User: The target is an SMI1 / KNR4 family protein from Clostridium saccharobutylicum.

Target sequence: MHKKDIEKFINENEEDAFFTGGIDYIKINDIEKQLCINFPESYKWFLGKYGFGGIFGVEILGCGKGGVPSVIRETERYRKLGLPLDYVVISSSDEWVYCLDLKNGDKHDCKIISWDRNIGFRKIEAESFFQFILEEFKDGKDSWD

Starting minibinder: SLSDRLFAKELEELVEKHKQAMKEVKEAGGEKEKINIKQIVFLFKVDRRKLLFKYGRKEDAKKLPALLKEIN

Computed backbone of the complex, before any changes:
Amino acid sequence: MHKKDIEKFINENEEDAFFTGGIDYIKINDIEKQLCINFPESYKWFLGKYGFGGIFGVEILGCGKGGVPSVIRETERYRKLGLPLDYVVISSSDEWVYCLDLKNGDKHDCKIISWDRNIGFRKIEAESFFQFILEEFKDGKDSWD
Amino acid sequence: SLSDRLFAKELEELVEKHKQAMKEVKEAGGEKEKINIKQIVFLFKVDRRKLLFKYGRKEDAKKLPALLKEIN
């Protein structure tokens, strides 16, 4: 999966998309410092290009133009519920959250896992951030309209 | 069935929640009104998708246009 595949999918379905718009590297760095982590380049690309939002009812947390960034709000909330400090909450289902797994990633990318407040680590959902969001967006489209 | 009644109840509550949020955004108005309206529509789509998933109701996805009219 490549960022151009994400851009193509979003552009082809623009009427069903909502994104707050990209943020600069200074704001990205501030988020990293507040969470005491380093994002992979794949997620930084999403923040810089789109900020926060999604398509077809699939939401990817990030940073809007005002208030507390959604990725900070949800990650810190789940840390109080036992989320490991190396996980970052980026999306959710009805019962669990999807996280960047920074412990087992590198500077370019990381796996996406699911985590439940009652049982903890659930499973690996995707091998990369781009794979995850494209598959989620496509699933949203397939179950839509 | 019980599942059908629970889904219908939760969907009704979701529609009313977003309808109230939409009313508040429109009453507040301002330069951000258009973006705030778009955000409420997006959040309704997110919450509805989760609800459809919870109850195994993928077939009900086609009802979205009618529900969007209700929250506007």
């Amino acid at each position: 999966m490549h960022k151009k595949d994400i851009e193509k999918f979003i552009n082809e379905n623009e009427e069903d998309a909502f994104f707050t718009g990209g943020i600069d590297y200074i704001k990205i760095n501030d988020i990293e410092k507040q969470l005491c982590i380093n994002f992979p380049e794949s997620y930084k690309w999403f923040l810089g290009k789109y900020g926060f939002g999604g398509i077809f009812g699939v939401e990817i947390l990030g940073c809007g133009k005002g208030g507390v960034p959604s990725v900070i709000r949800e990650t810190e909330r789940y840390r109080k519920l036992g989320l490991p400090l190396d996980y970052v909450v980026i999306s959710s289902s009805d019962e669990w959250v999807y996280c960047l797994d920074l412990k087992n990633g590198d500077k370019h990318d990381c796996k996406i896992i699911s985590w439940d407040r009652n049982i903890g680590f659930r499973k690996i959902e995707a091998e990369s951030f781009f794979q995850f969001i494209l598959e989620e967006f496509k699933d949203g489209k397939d179950s839509w309209d | 069935s019980l599942s059908d009644r629970l889904f219908a109840k939760e969907l009704e509550e979701l529609v009313e929640k977003h309808k109230q949020a939409m009313k508040e955004v429109k009453e507040a108005g301002g330069e951000k009104e258009k973006i705030n309206i778009k955000q409420i529509v997006f959040l309704f789509k997110v919450d509805r998708r989760k609800l459809l998933f919870k109850y195994g109701r993928k077939e009900d996805a086609k009802k979205l246009p009618a529900l969007l009219k209700e929250i506007n």

All structures and binding effects here are computed rather than measured.

Suppose I claim that the binder edit E70Q would impair recognition of the target. Is that true?

Model: Not true; predicted recognition stays steady. Position 70, on helix 3, makes no lasting target contact as glutamate or glutamine. Elsewhere, binder K38 gains a hydrogen bond to the backbone of target A17, and binder R49 a salt bridge to target E136, without evident benefit. The starting sequence remains the working design.

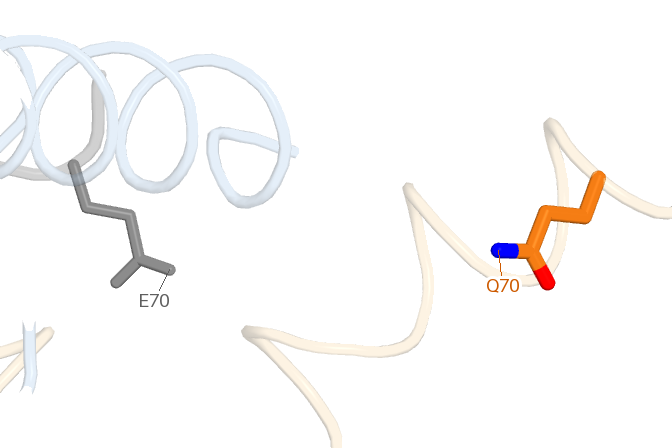
E70Q, with the old binder overlaid on the new pose, the old side chain gray and the new orange; target residues, otherwise blue, are too distant to appear. The close-ups each come from a single predicted structure, whose polar contacts are dashed; a bond that most other predictions lack is treated as absent in the text.

User: Evaluate K9R against the working design.

Model: It probably matches it. Neither lysine nor arginine at this helix 1 position steadily reaches the target, so K9 stays.

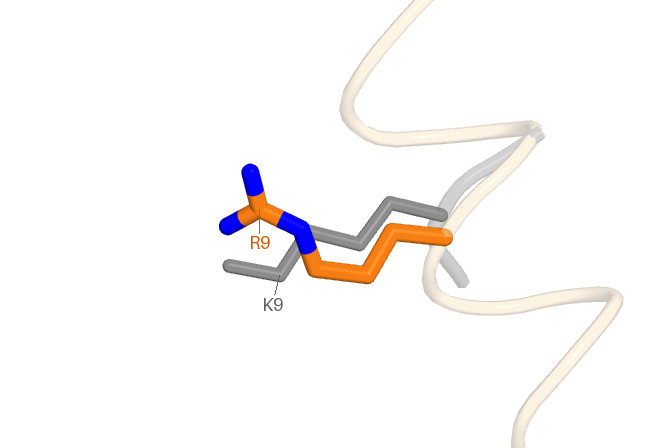
K9R, with no target residue near enough to draw.

User: If the binder carried V46A, would binding get stronger?

Model: No, it is predicted to weaken. On helix 2, V46 rests against target G57 and E59, while alanine reaches only G57. The smaller side chain likely leaves this spot underfilled.

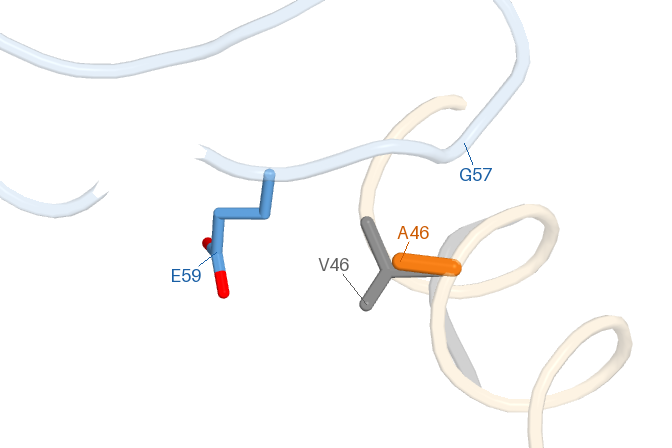
V46A beside target G57 and E59.

User: F42Y would impair recognition. True?

Model: True, according to the prediction. F42, on helix 2, lies against target F18, G53, G54 and E59. Tyrosine keeps F18 and G54, loses the others, and hydrogen bonds to the target backbone at G54, I55, G57 and V58. Those bonds may not repay the cost of burying a hydroxyl and reseating the ring.

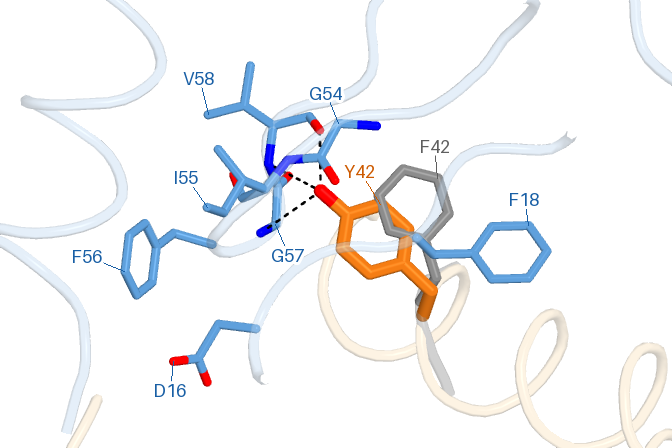
F42Y among target D16, F18 and G54 through V58.

User: How does F42W compare with the working design?

Model: It probably underperforms. Tryptophan retains phenylalanine's partners, adding target F52 and a hydrogen bond to the target's G54 backbone. However, binder R49 loses target G57, and binder L64 loses target W144. The larger ring may disturb the fit farther along, and F42 stays.

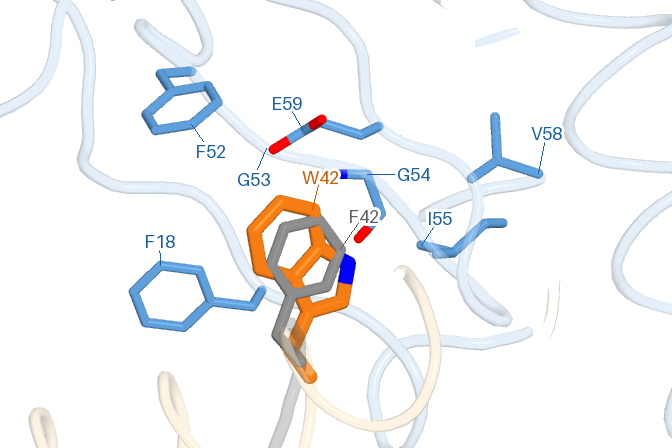
F42W with target F18, F52, G54 and their neighbours.

User: Would K32N strengthen binding?

Model: Yes, predicted binding gets much stronger. K32 sits in a loop with no stable target contact, and asparagine only grazes target K65. Elsewhere, binder I35, Q39 and K50 gain packing against target T20, F52 and S92, respectively, while binder R49 loses its salt bridge to target D139. The binder may settle more favorably, though N32's own contact doesn't explain so large a gain. K32N enters the working design.

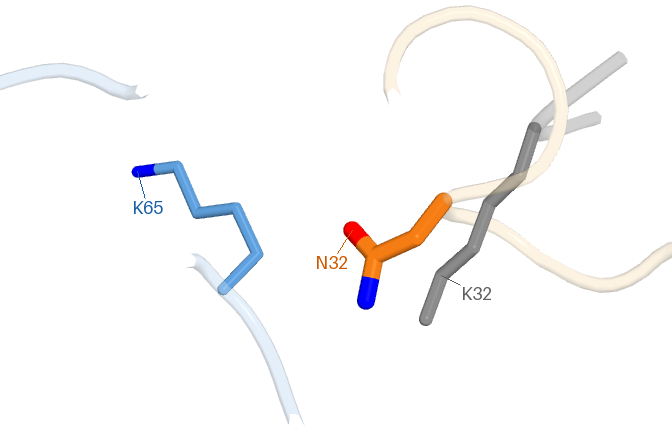
K32N near target K65.

User: True or false: K50H would impair recognition.

Model: True, recognition is expected to suffer. K50, on helix 2, lies along target S92, S93 and D94 and hydrogen bonds to S92. Histidine keeps these neighbours, bonding to the S92 backbone. A flexible, positive lysine plausibly suits this acidic loop better than a mostly neutral ring.

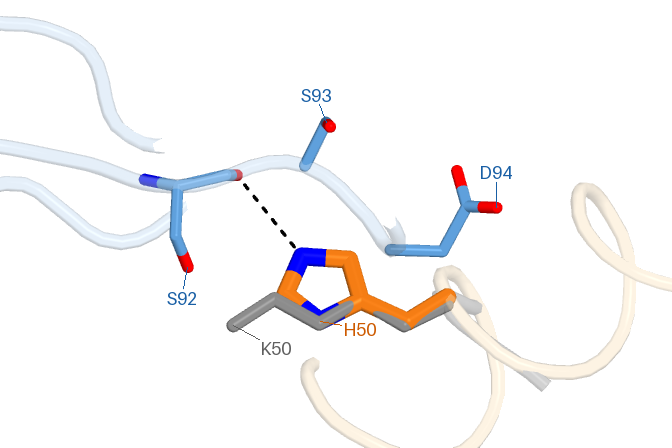
K50H beside target S92, S93 and D94.

User: Assess I35S against the working design.

Model: This variant probably falls far behind. I35, on helix 2, contacts target F18, T20 and K65, whereas serine merely brushes F18. Binder Q39 also loses target F52. The lost packing seems to outweigh new polar contacts elsewhere, including a salt bridge from binder K45 to target D16.

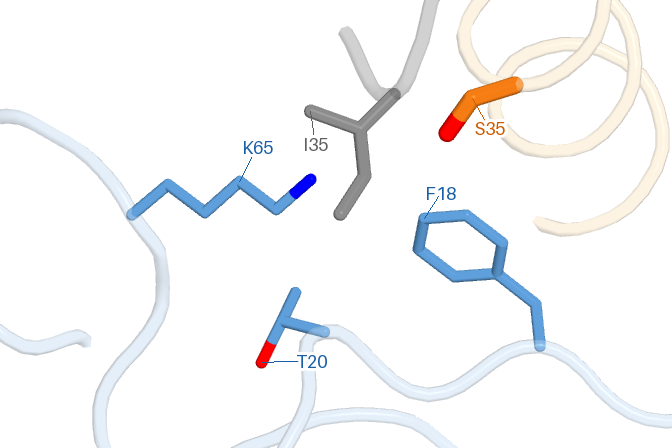
I35S with target F18, T20 and K65.

User: With A61I, would the binder hold on more tightly?

Model: No, modelled binding weakens sharply. A61, on helix 3, touches target D145, while isoleucine meets target S143 and W144 instead. Binder I35 also loses target T20, suggesting that the extra bulk nudges the binder out of its fit.

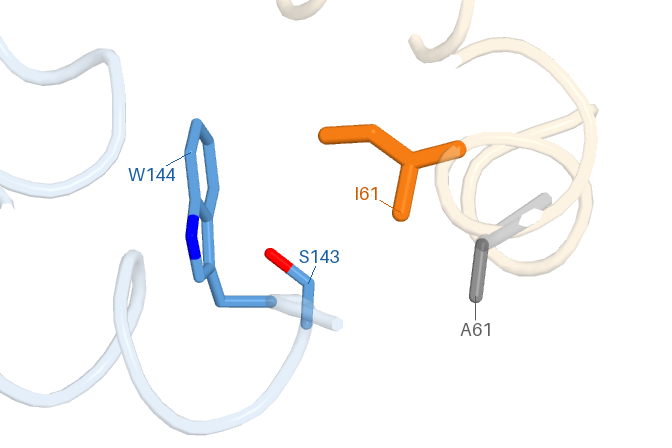
A61I near target S143 and W144, with the old binder overlaid on the new pose.

User: L64F would impair recognition. Does that hold?

Model: It does, and the predicted loss is large. L64, on helix 3, rests against target W144, but phenylalanine finds no steady partner. Contacts with target T20 and F52 disappear too. The rigid ring may not fit where leucine does, despite also being hydrophobic.

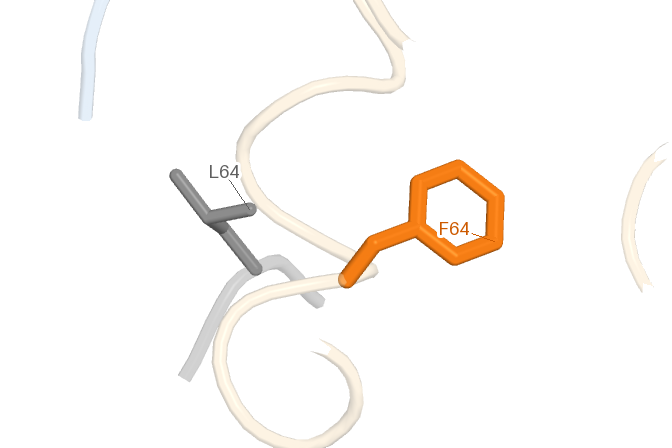
L64F, with the old binder overlaid on the new pose and no target residue close enough to show.

User: Weigh V46R against the working design.

Model: It probably does worse. Arginine keeps valine's contacts with target G57 and E59 and adds a salt bridge to E59. But the pose shifts, and binder I35, K38 and Q39 lose their packing against target T20, F18 and F52, respectively. Accommodating the long side chain likely costs more than the charge pair returns.

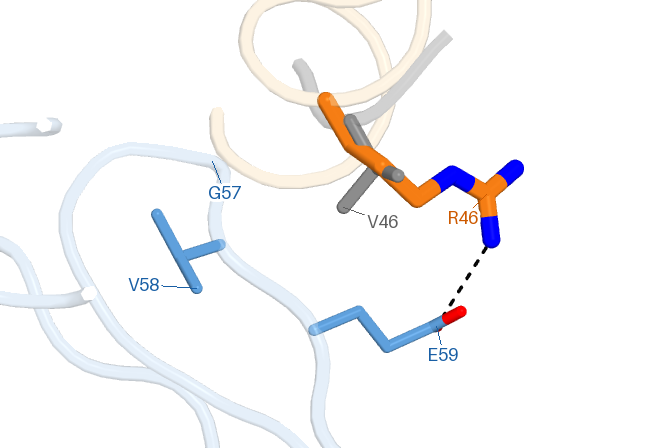
V46R beside target G57, V58 and E59.

User: If the binder carried R48F, would binding get stronger?

Model: Yes, it is predicted to strengthen. R48, on helix 2, has no consistent target contact, whereas phenylalanine settles against target W144. Binder R49 and A61 now meet that tryptophan too, although binder K45 leaves it and binder I35 loses target T20. Better enclosure of the large aromatic side chain plausibly explains the gain. R48F joins K32N in the working design.

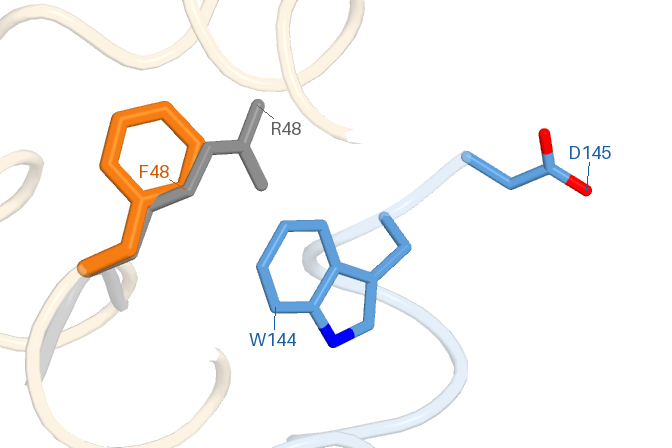
R48F with target W144 and D145.

User: I35R would impair recognition. True?

Model: Not true; computed recognition is about the same. I35 now contacts only target F18. Arginine preserves that contact, perhaps through its hydrocarbon stem, and hydrogen bonds to the backbone of target T20. Binder K38 gains backbone hydrogen bonds to target E14 and A17, but binder R49 loses target G57 and binder K50 loses target D94. These changes may cancel, and I35 stays.

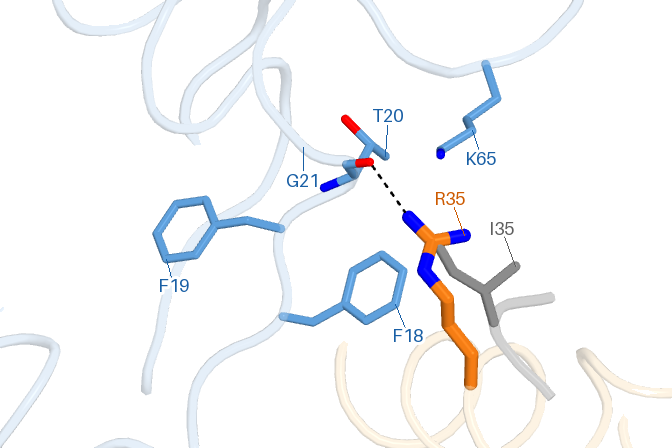
I35R near target F18 through G21 and K65.

User: Evaluate R49F against the working design.

Model: It probably underperforms by a wide margin. R49, on helix 2, spans target G57 and W144 and hydrogen bonds to target S143. Phenylalanine keeps only W144, which binder F48 and A61 both lose. Arginine's reach and polar tip appear to organize this patch.

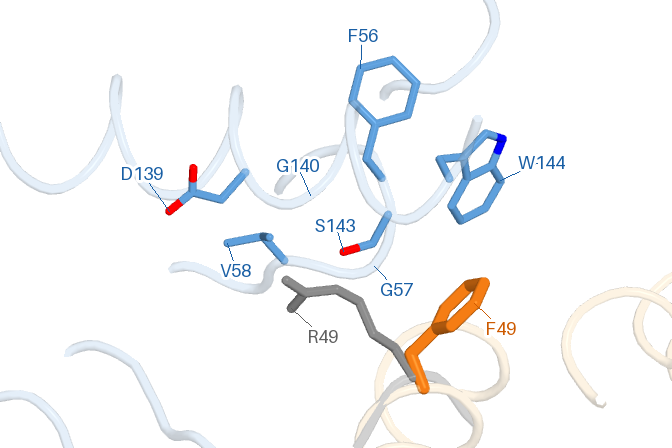
R49F with target G57, S143, W144 and nearby residues.

User: Would L43F make binding stronger?

Model: No, predicted binding stays about level. L43, on helix 2, only skims target F52 and E59. Phenylalanine engages F52 more fully, but binder I35 loses target F18, possibly offsetting that. The edit is not kept.

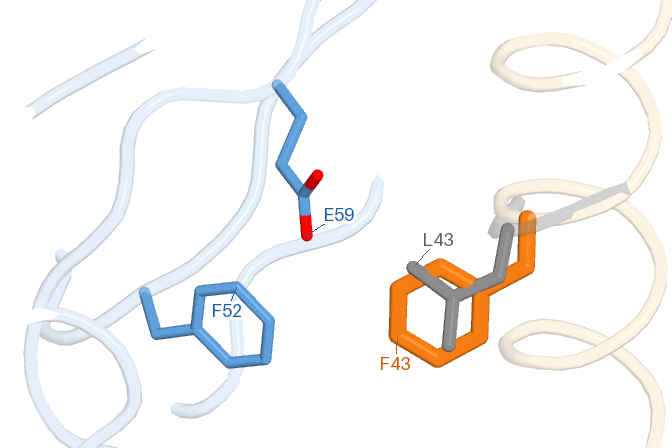
L43F beside target F52 and E59.

User: Is it true that F48Y would impair recognition?

Model: No, recognition is expected to hold steady. Either ring lies against target W144, and binder R49 gains packing with target S143. The hydroxyl seems tolerated without adding much, so F48 remains.

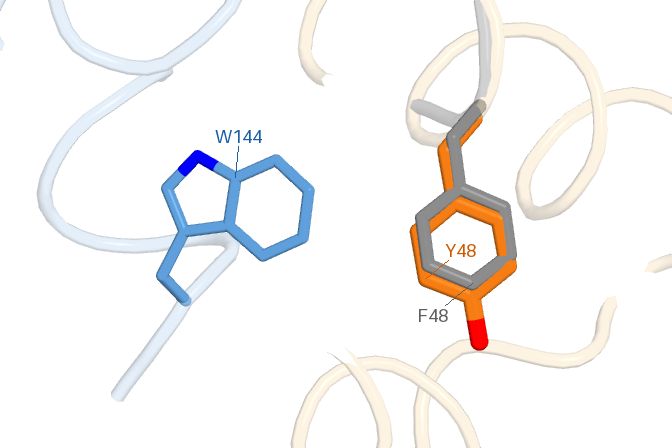
F48Y next to target W144.

User: How does I35S fare in the current working design?

Model: This time it probably makes little difference. Serine again only brushes target F18, but the isoleucine it replaces no longer contacts target T20 or K65. With R48F present, there may simply be less to lose here. I35 is retained.

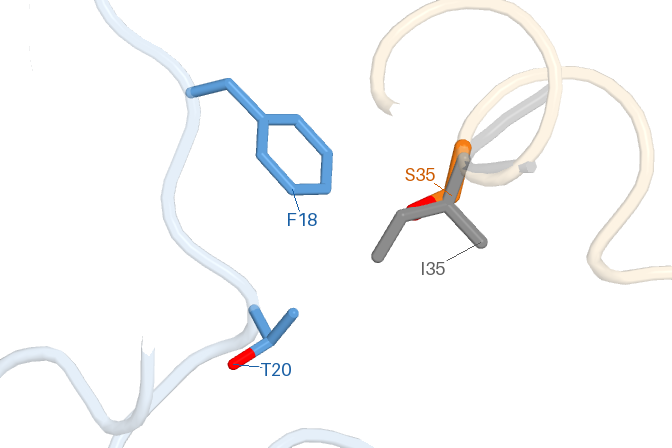
I35S with target F18 and T20.

User: If the binder carried V46F, would binding get stronger?

Model: No, it is predicted to weaken greatly. Valine fits against target G57 and E59, but this variant cannot be placed reliably on the target, so its contacts are unknown. The ring is plausibly too large for the space.

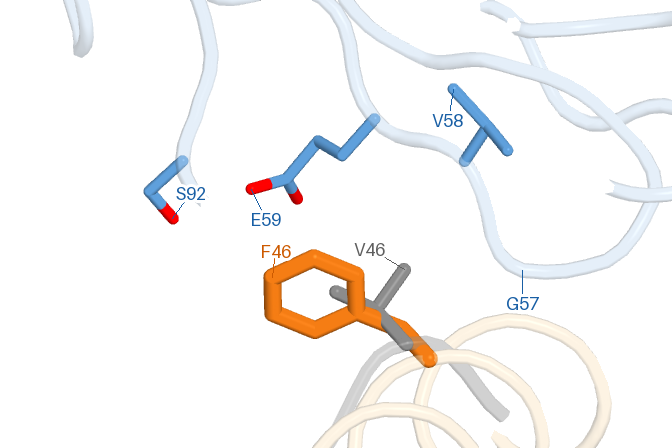
V46F with target G57, V58, E59 and S92.

User: Which design is best overall, and what does this target want?

Model: The design carrying K32N and R48F is predicted to bind far better than the start, with a confidently modelled interface.

Final sequence: SLSDRLFAKELEELVEKHKQAMKEVKEAGGENEKINIKQIVFLFKVDFRKLLFKYGRKEDAKKLPALLKEIN

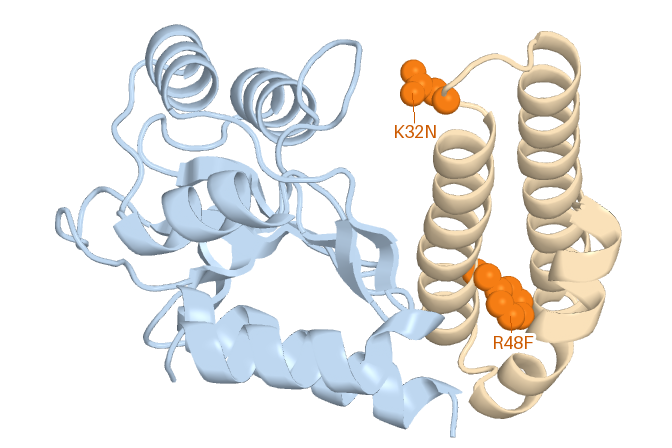
The final complex, with the target pale blue, the binder pale orange and the changed side chains as orange spheres.

The predictions favor helix 2 lying closely along the target's F18 and its glycine-rich stretch from F52 to E59. Binder I35, K38, Q39 and F42 gather around target F18. Phenylalanine suits binder position 42 better than tyrosine or tryptophan, and valine suits 46 better than alanine, arginine or phenylalanine.

Around target W144, they favor an aromatic ring at binder position 48, arginine at 49, a small alanine at 61 and leucine at 64. Lysine is preferred to histidine at binder position 50, facing the target's S92 to D94 loop alongside binder K54. Asparagine is favored over lysine at binder position 32 for unclear reasons, while the value of isoleucine at 35 depends on the surrounding design.

The predictions argue against extra bulk at binder positions 42, 46, 61 and 64, and against trading a close fit for added hydrogen bonds or salt bridges.